The target was a dienelactone hydrolase domain-containing protein from Bacteria, and the binder was a minibinder of 88 residues. All structures and outcomes here were computed, not measured: each verdict rests on how a structure prediction model scored the interface, with no assay behind it, and whether any of these designs really binds is unknown.

Target sequence: MSETLTVTTADRSFDCYVARPDVVGTYPVIIVIQEIFGVNAGIRSIADNYAAKGYIAVAPDLFWRTDPGIQLSEANEADVAKAFSMYQAYDFDHGVQDIAATISAARTMEGSTGKVGVTGYCLGGLMTYLAAARTDGDAFAAYYGGGTDQYLHEAKHIGAPLLYHLAGADEYIGPEAQAQIKAALEGKADAEVHVYPGRDHAFARPGGSHYDHDDATLANSRTDEFFARTLR

Starting binder sequence: MVEIEILSLPPAFREVFVSYLRQFLASRPGYDPESYESLTLFEEDGSFYVHVRYPDREGVYRIGPPDSPFFAQLFRYLLRRRRRRRRR

In the starting model, two binder helices lay against the target. On helix 1, F13 packed on target residues E77, V80 and A81, V16 on A81 and S85, and Y20 on Q88. On helix 2, F70 covered target F84, Y87 and Q88, with L74 and Y77 also on F84, while P69 met F92 and G147. Q73 packed on target Y87 and Y172 and hydrogen-bonded to Y87, and R76 packed on Y172. Arginines framed this greasy center: binder R80 formed salt bridges with target E171 and D200, and R81 and R85 did so with E77. Each step below changed the best design so far, called the incumbent, and was compared with it.

**Step 1: F13→Y/R80→K**

F13→Y/R80→K was likely, relative to the incumbent, detrimental to binding the target, by prediction. The starting design was kept. F13 had sat on target E77, V80 and A81, and R80 had paired with the acidic E171 and D200. The variant's complex was not modelled reliably enough to read new contacts. Lysine keeps the positive charge, so charge loss cannot be the reason; the tyrosine hydroxyl may have suited the greasy patch at V80 and A81 less well. The two mutations were not separated.

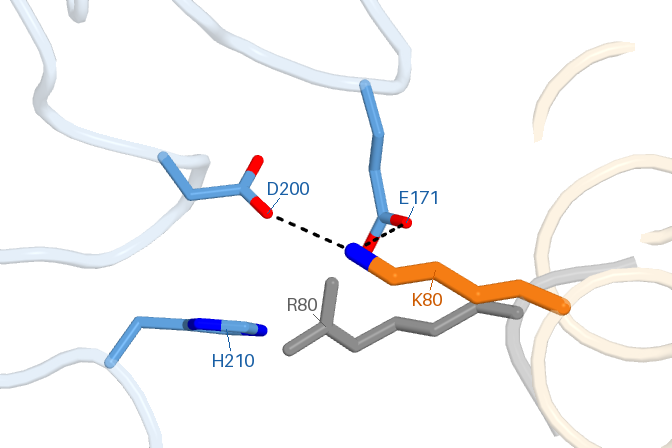
Close-up of R80→K, with the old side chain gray, the new one orange and target residues E171, D200 and H210 blue. In every panel, a dashed line is a polar contact in that particular model; the description keeps to bonds found in a majority of the models.

**Step 2: V16→E/R81→H**

Computed V16→E/R81→H against the incumbent; predicted outcome negative for binding. The starting design stayed in place. V16, on helix 1, had packed on target A81 and S85, and R81, on helix 2, had held a salt bridge with target E77. With no dependable placement for the variant, its replacement contacts stayed unknown. A plausible reason is charge: glutamate put a negative charge where a small greasy side chain had been, and histidine is a weaker positive partner for E77 than arginine. Which mutation mattered more could not be told.

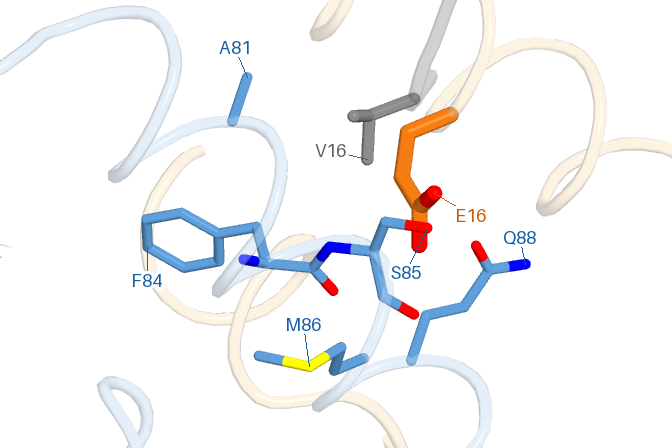
Close-up of V16→E, with the variant laid onto the earlier design's pose and target residues A81, F84, S85, M86 and Q88 shown.

**Step 3: Y20→H/P66→H/P69→E**

Predicted binding of the target by this binder after Y20→H/P66→H/P69→E deteriorated relative to the incumbent, which was therefore retained. Y20 had packed on target Q88 and P69 on F92 and G147, whereas P66 had made no lasting contact with the target. The model gave no trustworthy position for the three new side chains. The charge of E69 probably fitted poorly beside the aromatic F92, but the mutations came as a set and the loss cannot be assigned to one of them.

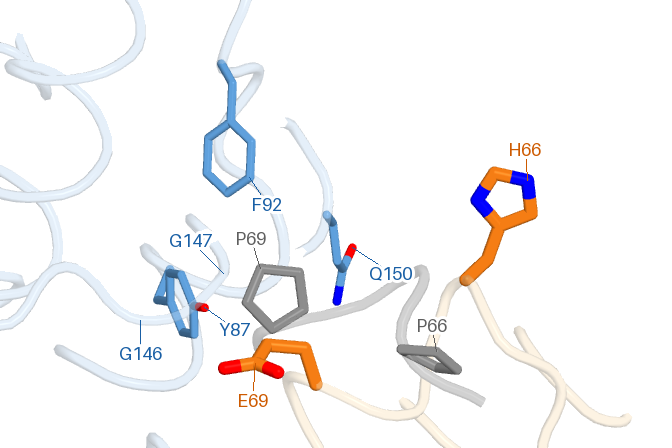
Close-up of P69→E and P66→H, with target residues Y87, F92, G146, G147 and Q150.

**Step 4: F13→H/R81→A**

The reading of F13→H/R81→A against the incumbent was probably a loss in predicted affinity. The starting design again went forward. F13 had packed on target E77, V80 and A81, next to the salt bridge between binder R81 and target E77. The new interface could not be resolved with confidence. Alanine cannot carry the charge that R81 offered to E77, and histidine is more polar than phenylalanine; either change, or both, may have contributed.

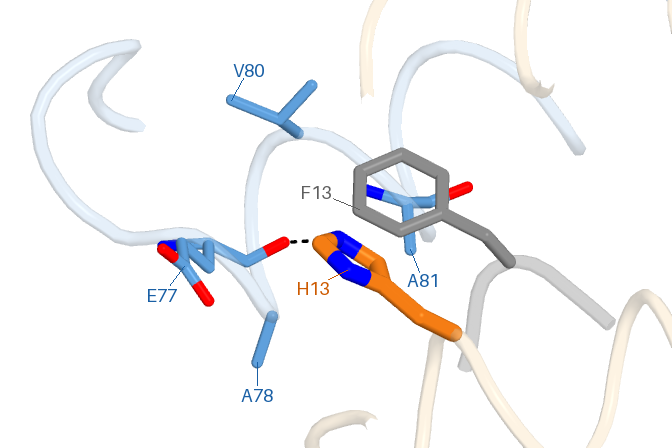
Close-up of F13→H, with target residues E77, A78, V80 and A81.

**Step 5: A12→K/F70→L**

A12→K/F70→L was predicted to be likely detrimental to binding the target, relative to the incumbent. The starting design remained the one to beat. A12 had only grazed target A81, while F70 had packed on F84, Y87 and Q88. The variant's pose was too uncertain to show what replaced those contacts. Leucine is still greasy, so the inference here is narrower: it lacks the aromatic ring that F70 had set against F84 and Y87. A12→K added a charge at the same time, and its share is unknown.

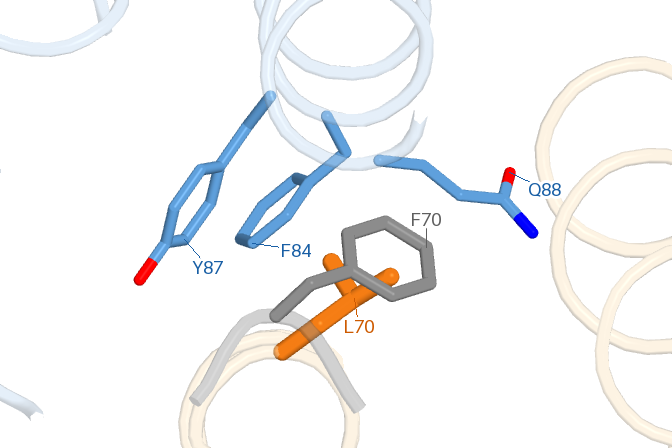
Close-up of F70→L, with target residues F84, Y87 and Q88.

**Step 6: P69→F**

Computed P69→F against the incumbent; predicted outcome positive for binding. This design became the new incumbent. P69 had packed on target F92 and G147; F69 packed on G146 and G147 instead, and R76 of the binder gained packing on target E171. As the only mutation, P69→F accounts for the predicted gain. The likely reason is size: phenylalanine offers a larger greasy surface than proline beside the two glycines, which have no side chains of their own to fill the space.

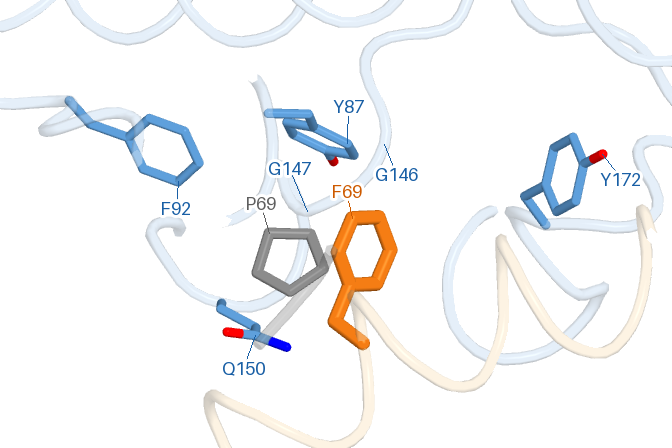
Close-up of P69→F, with target residues Y87, F92, G146, G147, Q150 and Y172.

**Step 7: Q23→K/L74→F**

Predicted binding of the target by this binder after Q23→K/L74→F improved over the incumbent, and the pair was carried forward. Position 23, on helix 1, made only slight contact with target Q88 both before and after. Position 74, on helix 2, packed on F84 in both forms, while binder Q73 lost its packing on Y87. The contact list therefore explains little of the gain. Phenylalanine may have matched the aromatic F84 better than leucine did, though the pair was never split.

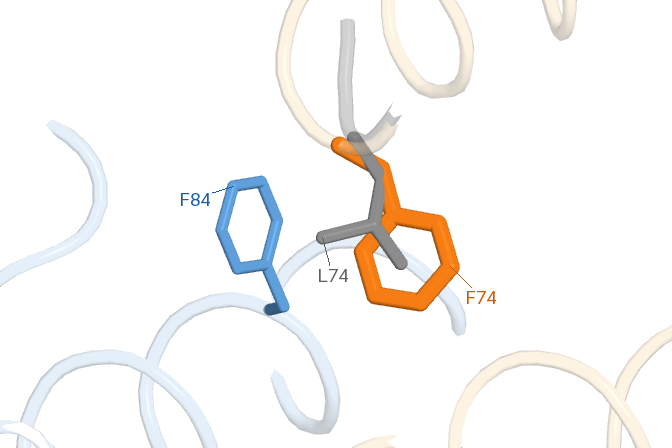
Close-up of L74→F, with target residue F84.

**Step 8: A12→M/F13→W**

The reading of A12→M/F13→W was probably a large loss in predicted affinity against the incumbent, which stayed unchanged. On paper the contacts grew. A12 had made only a marginal contact with target A81, and M12 packed on E77, A78 and A81. F13 had packed on V80 and A81; W13 kept both, added F84 and formed a hydrogen bond to E77. These contacts do not explain the loss. Crowding from two larger side chains side by side is possible, but the model did not show it directly.

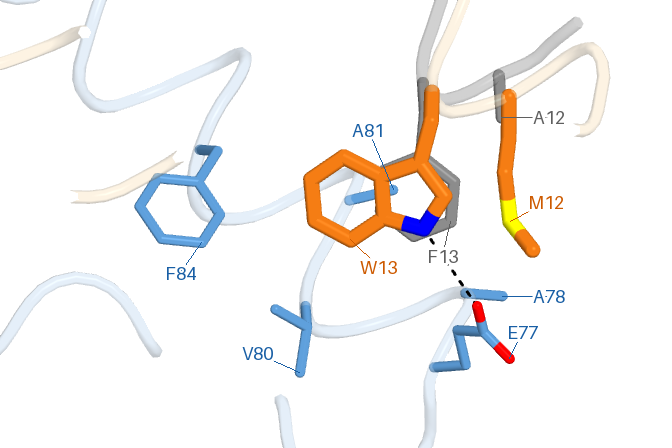
Close-up of F13→W and A12→M, with target residues E77, A78, V80, A81 and F84.

**Step 9: S27→D/P66→M/Q73→Y**

S27→D/P66→M/Q73→Y was likely, relative to the incumbent, strongly beneficial for binding the target, by prediction. All three mutations were carried forward. P66 had barely reached target Y151, whereas M66 packed on Q150 and Y151. Q73 had packed on F84 and Y172; Y73 kept both and added I36. Binder F13 also gained packing on F84. Residue 27, in a loop, had no stable contact with the target in either form. The larger, greasier side chains at 66 and 73 probably helped, but their shares were not separated.

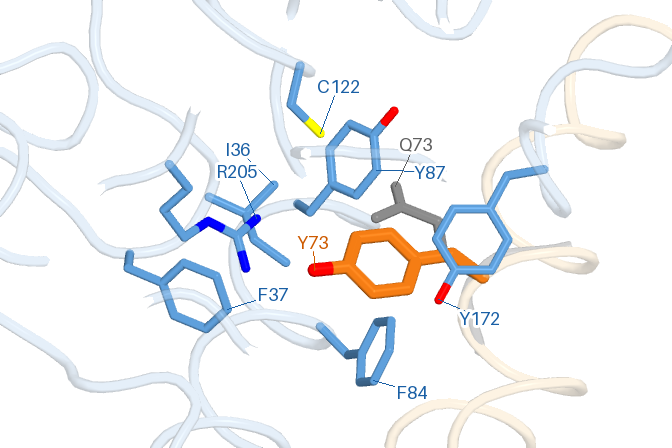
Close-up of Q73→Y, with target residues I36, F37, F84, Y87, C122, Y172 and R205.

**Step 10: F17→L/P65→G**

Computed F17→L/P65→G against the incumbent; predicted outcome strongly negative for binding. The step 9 design was kept. Neither position was a real contact: residue 17 did not touch the target steadily, and residue 65 made only a faint contact with Q150, before and after. The changes appeared elsewhere. F13 lost F84, and F69 lost C122 and H201, while M66 gained F92 and G147. The loss of aromatic packing fits the result, but how these two mutations caused it is not clear from the contacts.

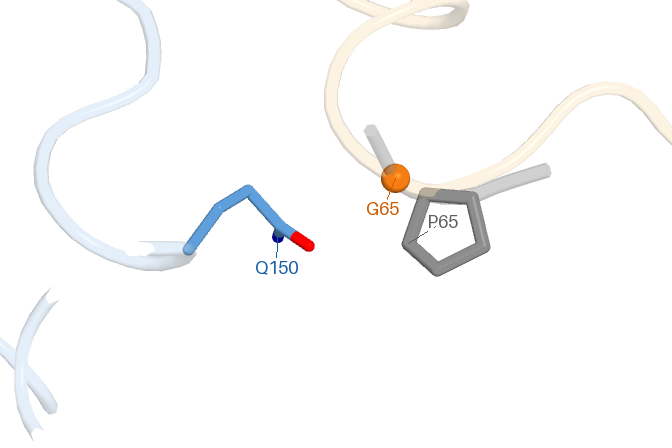
Close-up of P65→G, with target residue Q150.

**Step 11: I63→V/F70→E**

Predicted binding of the target by this binder after I63→V/F70→E deteriorated sharply relative to the incumbent, so the step 9 design stood. F70 had packed on target F84, Y87 and Q88; E70 kept only Y87. F13 lost F84, and M66 lost Q150 and Y151. Y73 gained packing on Y87 and R80 a hydrogen bond to H210, evidently without making up the difference. A charged side chain in an aromatic setting is the likely problem. I63 had no steady target contact, and neither did V63.

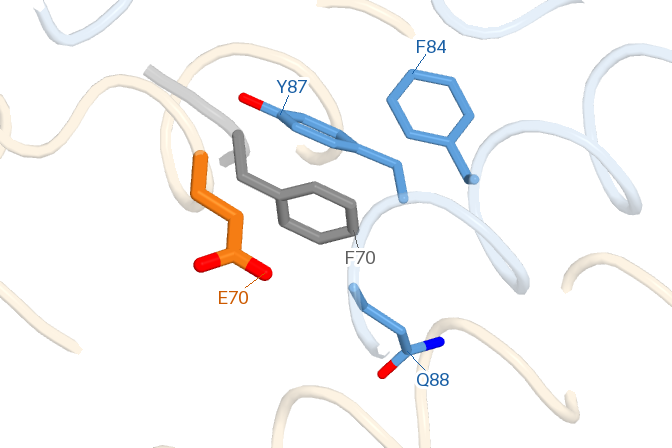
Close-up of F70→E, made together with I63→V, with target residues F84, Y87 and Q88.

**Step 12: L41→A/F70→E/R76→Y**

The reading of L41→A/F70→E/R76→Y was probably a large loss in predicted affinity against the incumbent, which was retained. E70 again packed on Y87 alone, although it hydrogen-bonded to the backbone of target Q88. R76 had packed on E171 and Y172; Y76 kept only Y172. F13 lost F84 and M66 lost Q150 and Y151, while binder S19 gained a hydrogen bond to Q88. Position 41 did not contact the target steadily. The new polar contacts probably did not repay the lost greasy packing, though three mutations were mixed here.

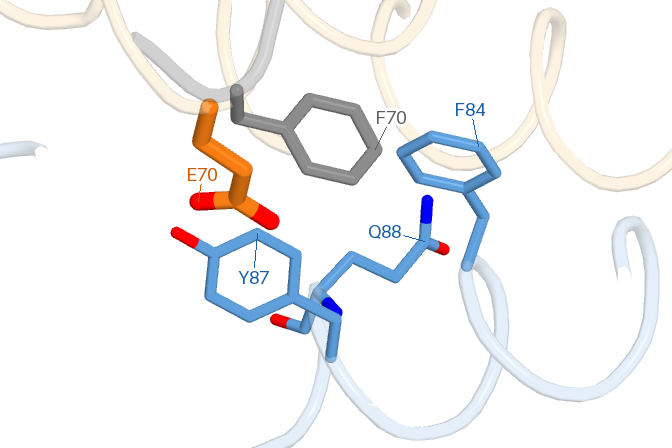
Close-up of F70→E, made together with L41→A and R76→Y, with target residues F84, Y87 and Q88.

**Step 13: P65→G/F70→E**

P65→G/F70→E was predicted to be likely strongly detrimental to binding the target, relative to the incumbent. The step 9 design still led. E70 packed only on Y87, and G65 lost even the faint touch on Q150. F13 lost F84, and M66 exchanged Q150 and Y151 for Y172. Two hydrogen bonds to target Q88 appeared, one from the backbone of V16 and one from S19. As before, polar gains accompanied a loss of greasy packing, and the share of each mutation stayed open.

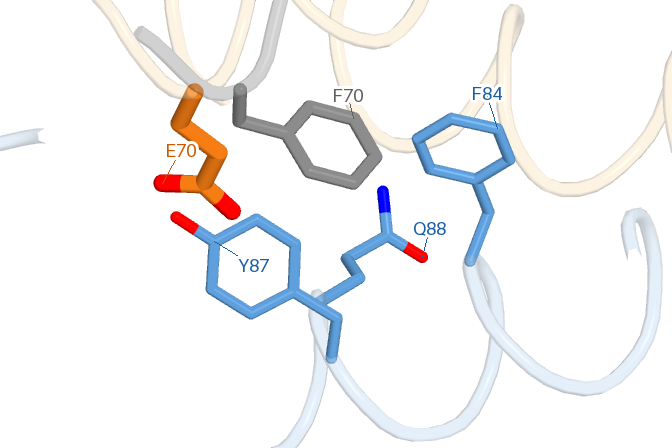
Close-up of F70→E, made together with P65→G, with target residues F84, Y87 and Q88.

**Step 14: F70→Q**

Computed F70→Q against the incumbent; predicted outcome strongly negative for binding. The incumbent did not change. Q70 packed on target Y87 and F92 and hydrogen-bonded to the backbone of Y87, but the contacts with F84 and Q88 were gone. F13 again lost F84, and M66 lost Q150 and Y151. This mutation stood alone, so the predicted loss belongs to position 70. Glutamine is uncharged, which suggests that polarity and the missing aromatic ring, not charge alone, were the trouble.

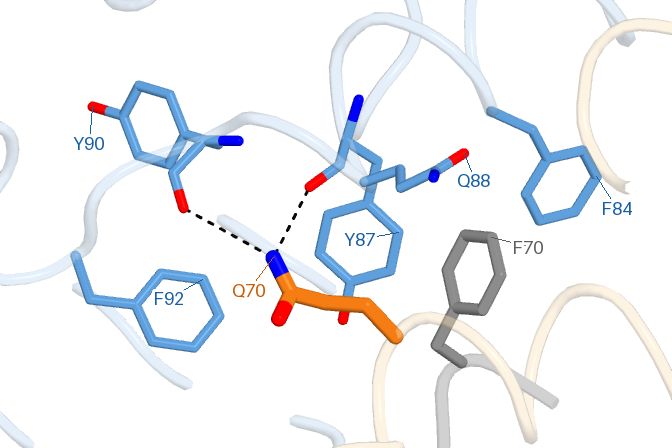
Close-up of F70→Q, with target residues F84, Y87, Q88, Y90 and F92.

**Step 15: Y73→N**

Predicted binding of the target by this binder after Y73→N deteriorated sharply relative to the incumbent, and the step 9 design was kept. Y73 had packed on target I36, F84 and Y172. The variant's complex was too uncertain to show what N73 did instead. Asparagine is smaller, more polar and not aromatic, so it probably could not fill the same greasy site. With no other mutation present, the loss traces to this position.

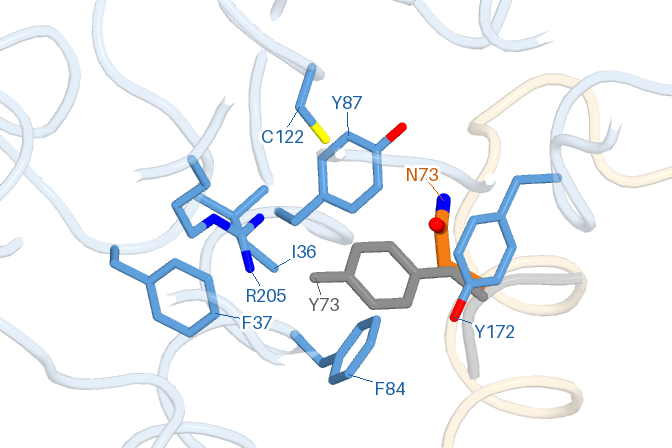
Close-up of Y73→N, with target residues I36, F37, F84, Y87, C122, Y172 and R205.

**Final design**

The overall best was the step 9 design, predicted to be far better than the start. It carried Q23→K, S27→D, P66→M, P69→F, Q73→Y and L74→F.

Final binder sequence: MVEIEILSLPPAFREVFVSYLRKFLADRPGYDPESYESLTLFEEDGSFYVHVRYPDREGVYRIGPMDSFFFAYFFRYLLRRRRRRRRR

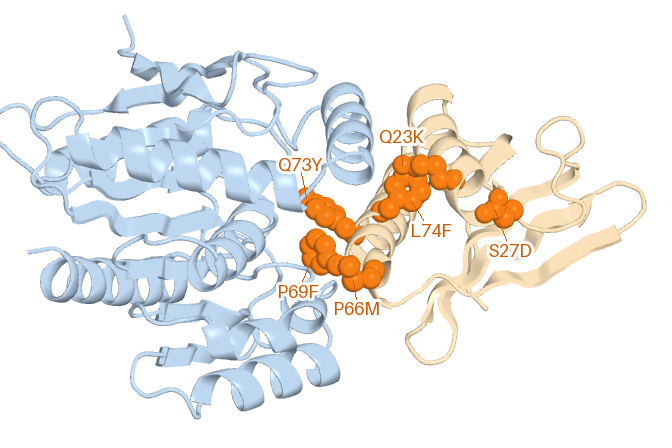
The whole final complex, with the target pale blue, the binder pale orange and the side chains that differ from the start as orange spheres.

**What this target wants from a binder**

The predictions favor a greasy, largely aromatic helix 2 against target F84, Y87 and Y172. Position 70 is the clearest case: phenylalanine was best, glutamine alone cost much, and glutamate and leucine lost in combinations. Position 73 favors tyrosine over asparagine, and position 69 favors phenylalanine, which in the final model reached Y87, C122, G146, Y172, I173 and H201. Phenylalanine at 74 and methionine at 66 belonged to winning sets, so their support is real but shared.

On helix 1, the predictions favor keeping F13 against V80, A81 and F84. Tyrosine, histidine and tryptophan all lost there, though always with a partner mutation. V16 and Y20 are also best left alone, on similarly mixed evidence.

At the edge, arginine at 80 and 81 suits the acidic E171 and E77; every replacement tried lost, again in company. The main things to avoid are polar or charged side chains at position 70, and the assumption that more contacts mean a better design: step 8 added several and was still predicted to be far worse. Positions without direct contact also deserve care, as step 10 showed.